# Fitting a nanobody to a WhiB-like protein

How does a binder grip a surface where acidic and basic side chains sit among hydrophobic ones? Any residue offered to one charge may meet its opposite nearby, and covering a hydrophobic patch may bury a polar neighbour. That is the problem posed by this site on a WhiB-like iron-sulfur binding domain containing protein from an uncultured Caudovirales phage.

Target sequence: MTLRQIERKYIELQEAIRNNDGVQCAELPSVFFPNDEPDPESRQVMVDVAKQICNDCPVKLRCFDYALSAGMHGIWGGTTYEERQKLKASS

Starting nanobody: QVQLVESGGGLVQAGGSLRLSCAASGITVSNYVMAWYRQDPGKQRALVARIITLDSITYDDSVKGRFTISRDNAKNTVHLQMNSLKPEDTAVYYCNAFDVTTPEHYWGQGTQVTVSS

This is the structural model for those sequences.
Amino acid sequence: MTLRQIERKYIELQEAIRNNDGVQCAELPSVFFPNDEPDPESRQVMVDVAKQICNDCPVKLRCFDYALSAGMHGIWGGTTYEERQKLKASS
Amino acid sequence: QVQLVESGGGLVQAGGSLRLSCAASGITVSNYVMAWYRQDPGKQRALVARIITLDSITYDDSVKGRFTISRDNAKNTVHLQMNSLKPEDTAVYYCNAFDVTTPEHYWGQGTQVTVSS
């Protein structure tokens, strides 16, 4: 995956967000970065909430695809960083 | 209940073309990673083509340039256009839908493709 290909995915994601009048996760950004939370039970709650928000998101797959390609940390497209690393290793 | 139903398989001469279709119900194909797999007798299923988005499509090297995966969101279908078919392409082809969130895979029943020399 080249940097130009990753940049194009970012541009397409931003276009999709704009065409859907934004995304709900912009209102709750902290729950999408569970590894910043020191308490393990609170981290799991953040993951669960973020996945629920992402499940109904109209740009879920583009969000997931970008994060997978770019190596993003945090929750993108309803997936954790650890889940995306696991998918890369198995494909 | 998720259901994937493949169609469009059959018998074709080498060099010919087929178009496989996968009709989905119980899911919206635009929300899933969609793929076609093939299975040879006595072997495990192997990835043929995968589409995450229009900008993220993967093909097995043996089919690059000959096969095209596409998604029709309005009809809730996924297709595999198979051109320049070879006897080696003979297999059962399966539609697959992957929910990245759960994660879970869903499979169709398969459709037979047979390419005669």

All structures and binding outcomes here are computed, not measured. Residues are numbered sequentially along each chain, not by an antibody scheme. Mutations are always in the nanobody, and each mutant is built on and compared with the template, the best design so far.

## CDR2 and the charged helices

Q: What does D55F, in CDR2, do?

A: The predicted effect is negative. Binder D55 forms a salt bridge with target R8, though it also lies near the like-charged E12. Phenylalanine removes both attraction and repulsion. The mutant has no reliable pose, so the balance between them cannot be read.

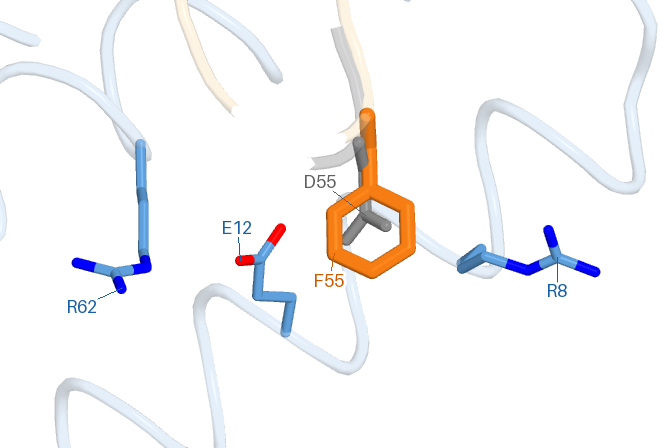
D55F near target R8, E12 and R62, with the old side chain gray, the new one orange and target residues blue. In every panel, a dashed line is a polar contact in that particular model; the text counts only contacts that most of the models share.

Q: How does D55V fare alongside D99W in CDR3?

A: The modelled interface deteriorates sharply. Valine cannot pair with target R8, and tryptophan replaces an aspartate that only grazes target K60. With no dependable pose, neither mutation can be singled out.

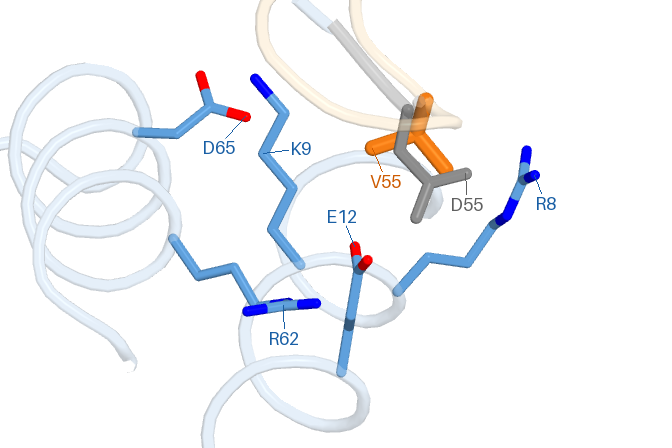
D55V beside target R8, K9, E12, R62 and D65.

Q: What follows from Y32E in CDR1 with V100Y in CDR3?

A: This mutant is predicted to bind far worse. Binder Y32 brushes target L61, while V100 rests against target F64 and T79. A charge beside leucine or a ring in valine's space could be costly, but the pose is too uncertain to tell.

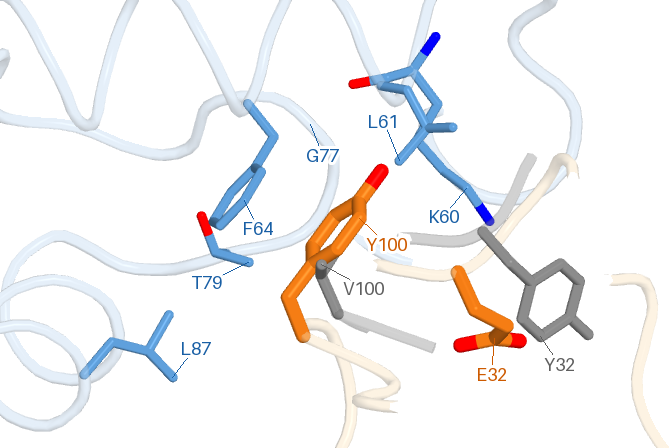
V100Y and Y32E with target K60, L61, F64, T79 and L87.

Q: What about D55K with D99S?

A: Predicted affinity is much lower. Lysine could pair with target E12 but would face the positive R8, and serine removes a negative charge near target K60. No trustworthy pose emerges to test these ideas.

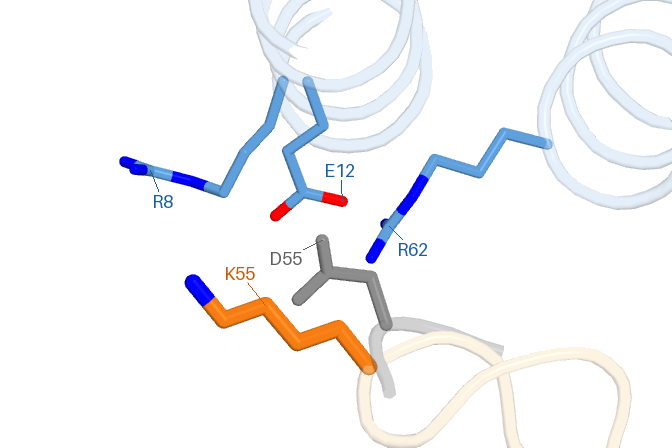
D55K near target R8, E12 and R62.

Q: How do T53A and D55N, both in CDR2, perform?

A: They are predicted to diminish binding greatly. Binder T53 lies against target R62 and D65 and hydrogen-bonds to the latter. Alanine offers less surface and no hydroxyl, while asparagine gives up the charge facing target R8. The new contacts cannot be resolved.

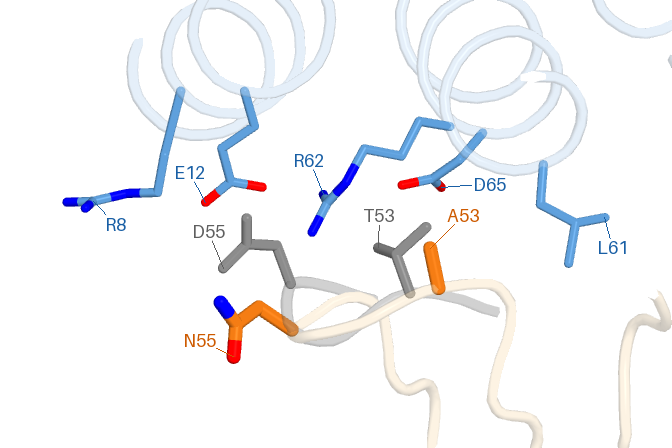
D55N and T53A with target R8, E12, L61, R62 and D65.

## CDR3 and the hydrophobic patch

Q: What happens when V100Y accompanies S56T in CDR2?

A: The predicted effect is strongly negative, with no credible pose. Binder S56 hydrogen-bonds to target K9 and D65; threonine keeps the hydroxyl but adds a methyl group. Both mutants carrying V100Y fare poorly, suggesting limited room by target F64, though neither isolates it.

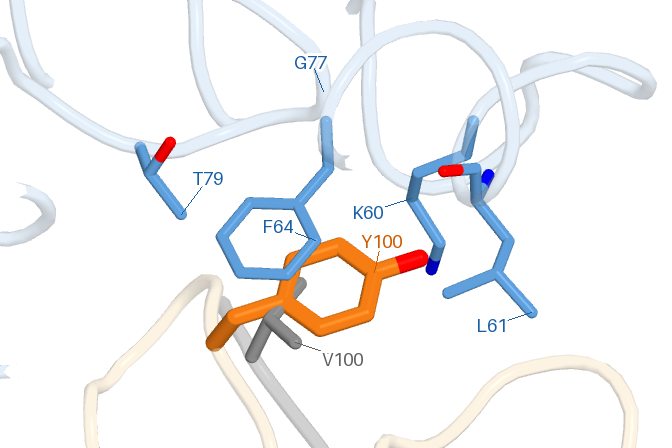
V100Y among target K60, L61, F64, G77 and T79.

Q: And the CDR3 pair F98Y and D99Y?

A: The modelled interface deteriorates badly. Binder F98 leans on target L87, a nonpolar contact that may not welcome a hydroxyl, and D99Y puts a large ring near target K60. The pose is unreliable, so the cause stays open.

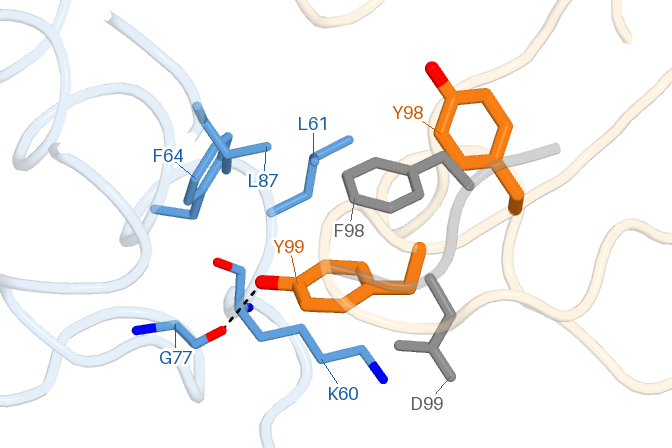
D99Y and F98Y with target K60, L61, F64, G77 and L87.

## CDR1 and the edges of the site

Q: What does N31M, in CDR1, do?

A: It is predicted to boost binding greatly. Binder N31 only skims target K60 and L61, whereas methionine settles against K60, plausibly using the hydrocarbon part of the lysine. Binder T53 also gains contact with target L61 and loses its packing and hydrogen bond with D65. This mutant becomes the template.

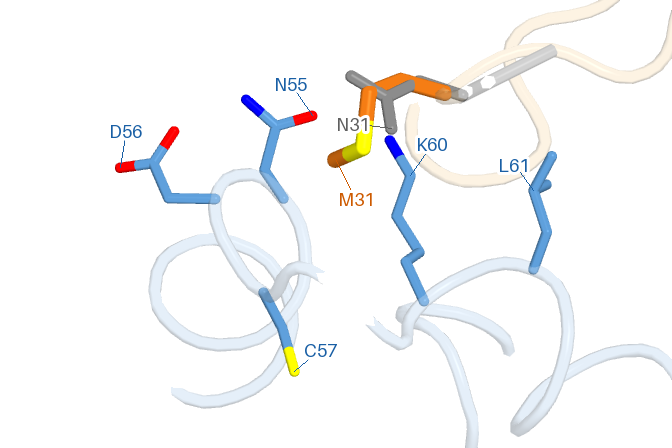
N31M near target N55, D56, C57, K60 and L61.

Q: How do I52F in CDR2 and T101R in CDR3 fare?

A: Predicted affinity is far lower. Binder I52 sits against target F64 and D65, and T101 touches target K51 and makes a backbone hydrogen bond to it. Phenylalanine may crowd the first spot, and arginine may repel the lysine, but no reliable pose confirms either.

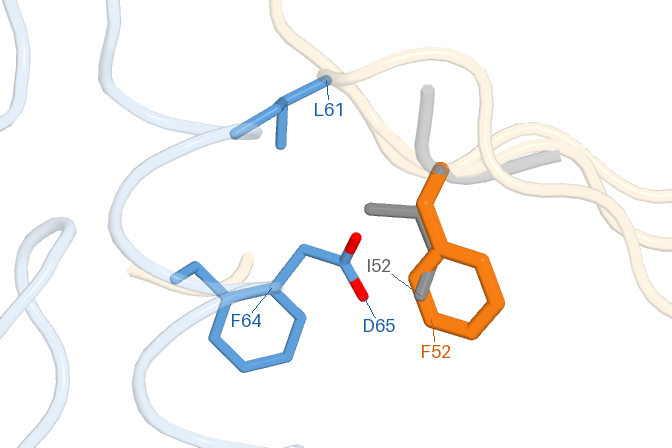
I52F, laid onto the template's pose, with target L61, F64 and D65.

Q: What comes of L54E with T58K, both in CDR2?

A: The modelled interface improves. Neither original residue touches the target consistently; E54 still does not, and binder K58 just reaches target S91. Elsewhere, binder D55 gains packing against target E12, and V100 against L61. The benefit may be indirect, as the mutated residues' own contacts explain little. Both mutations join the template.

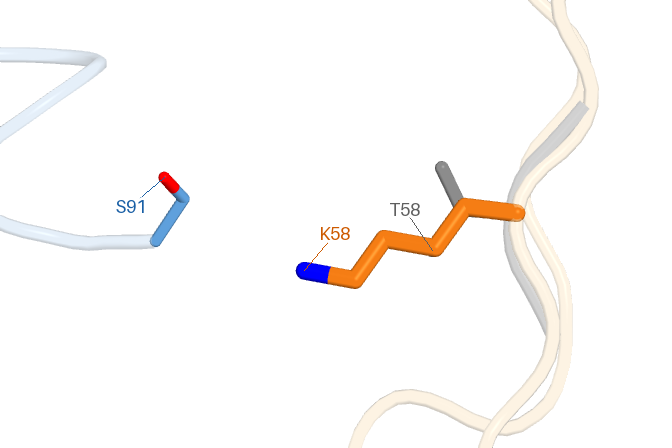
T58K near target S91.

Q: What is the effect of Y32N with D55N?

A: Predicted affinity is essentially unchanged. In this template, binder D55 lies against target E12 and forms its salt bridge with R62. Asparagine trades that bridge and the repulsion from E12 for a hydrogen bond to E12. Binder N32 grazes target L61 as tyrosine did, and V100 loses its L61 contact. Gains and losses may cancel, and the template stays.

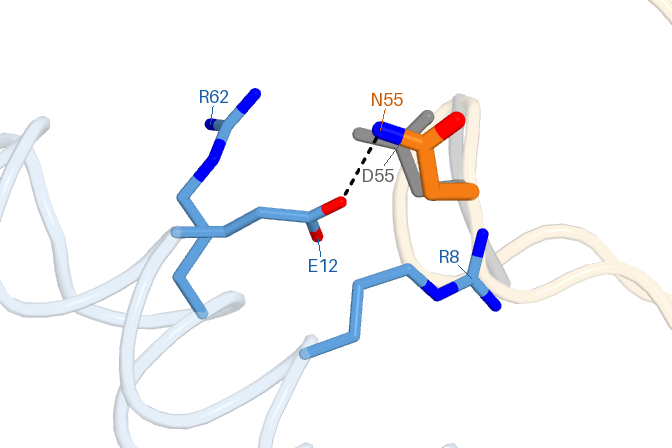
D55N near target R8, E12 and R62.

Q: How does M31L with S56K compare?

A: It is predicted to bind much worse. Binder M31 lies on target D56 and K60; leucine keeps K60 but swaps D56 for P58. Binder K56 touches target D65 but loses both of serine's hydrogen bonds and brings a positive charge near target K9, a likely cost. Binder D55, V100 and T101 also lose packing. A new salt bridge from binder D99 to target K60 and a contact from T101 to target G78 do not appear to compensate.

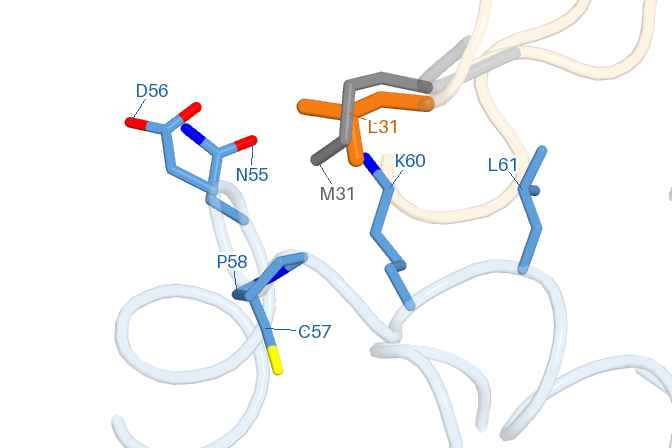
M31L with target N55, D56, C57, P58, K60 and L61.

## The CDR2 face and its neighbouring loops

Q: What do D55R and F98G do together?

A: The predicted effect is negative. Arginine forms a salt bridge with target E12 and lies along R8 and K9, but their positive charges match its own. Glycine gives up binder F98's contact with target L87. Binder M31 shifts from target K60 to C57 and P58, while T53 regains its hydrogen bond to D65. Either repulsion or lost packing could outweigh the gains.

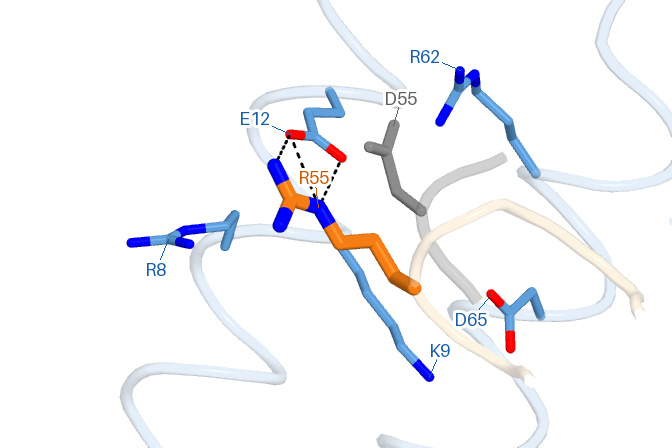
D55R among target R8, K9, E12, R62 and D65.

Q: What about S30G, in CDR1?

A: The predicted effect is neutral. Serine and glycine both make only glancing contact with target L61, so this side chain probably contributes little. The mutation is not carried forward.

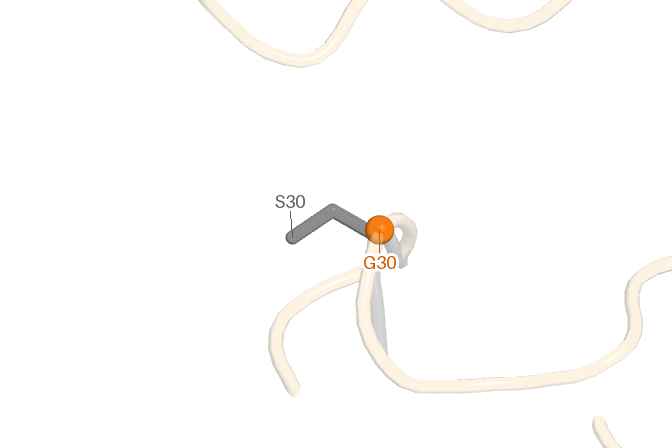
S30G, with no target residue close enough to be drawn.

Q: How does I52D, in CDR2, fare?

A: It is predicted to diminish binding severely, leaving no dependable pose. Isoleucine covers target F64 and D65. Aspartate probably sacrifices that hydrophobic contact while setting one carboxylate against another.

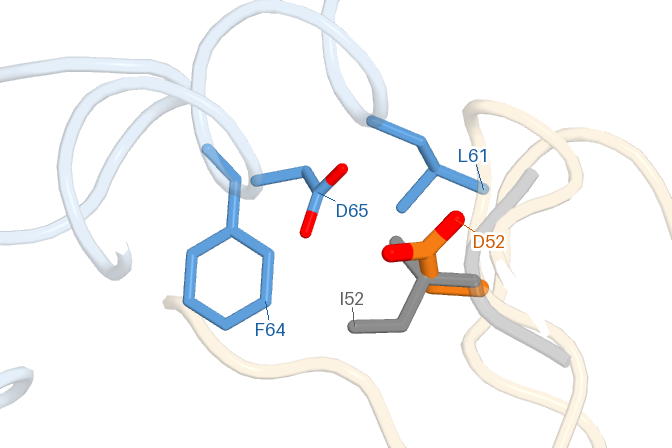
I52D, laid onto the template's pose, with target L61, F64 and D65.

Q: What results from T53V with D55Y?

A: The mutant is predicted to bind better. Valine, shaped like threonine but nonpolar, keeps target L61 and R62 and adds D65. Tyrosine gives up the salt bridge to target R62, removes the repulsion from E12 and lies against K9 and E12. Broader packing may explain the gain, but the credit cannot be divided. D55F was tried alone on an earlier template, so the contrast does not establish a role for the hydroxyl. Both mutations are kept.

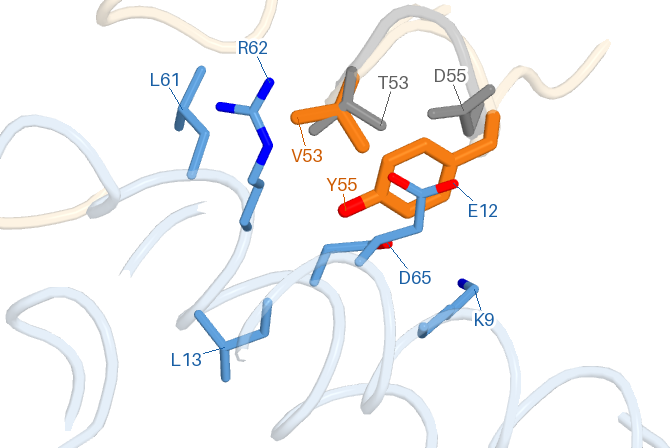
D55Y and T53V with target K9, E12, L13, L61, R62 and D65.

## What this target wants from a binder

The best design carries N31M, T53V, L54E, D55Y and T58K. It is predicted to bind far better than the starting nanobody, and its interface is modelled with confidence.

Final nanobody: QVQLVESGGGLVQAGGSLRLSCAASGITVSMYVMAWYRQDPGKQRALVARIIVEYSIKYDDSVKGRFTISRDNAKNTVHLQMNSLKPEDTAVYYCNAFDVTTPEHYWGQGTQVTVSS

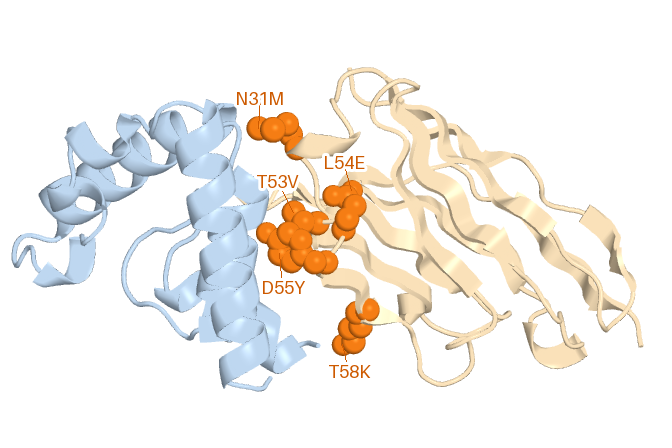
The final complex, with the target pale blue, the binder pale orange and side chains that differ from the start as orange spheres.

The predictions favor packing against this surface, including the stems of its charged residues. The clearest case is methionine at binder position 31, against target D56 and K60. Compact hydrophobic residues hold the centre: binder I52 on target F64 and D65, V53 on L61, R62 and D65, and V100 on K60, L61, F64 and T79. Around them, binder F98 covers target L87, and Y55, in combination with V53, suits target K9 and E12.

The modelled polar anchors are the small binder S56, hydrogen-bonded to target K9 and D65, and the backbone of T101, bonded to target K51. Binder E54 and K58 are favored as a pair, for unclear reasons.

The predictions argue most directly against an acid at binder position 52. With less certainty, since these mutations come in pairs, they also disfavor large rings at 52, 99 and 100, the loss of F98, and positive charges at 55, 56 and 101, where the target already presents its own.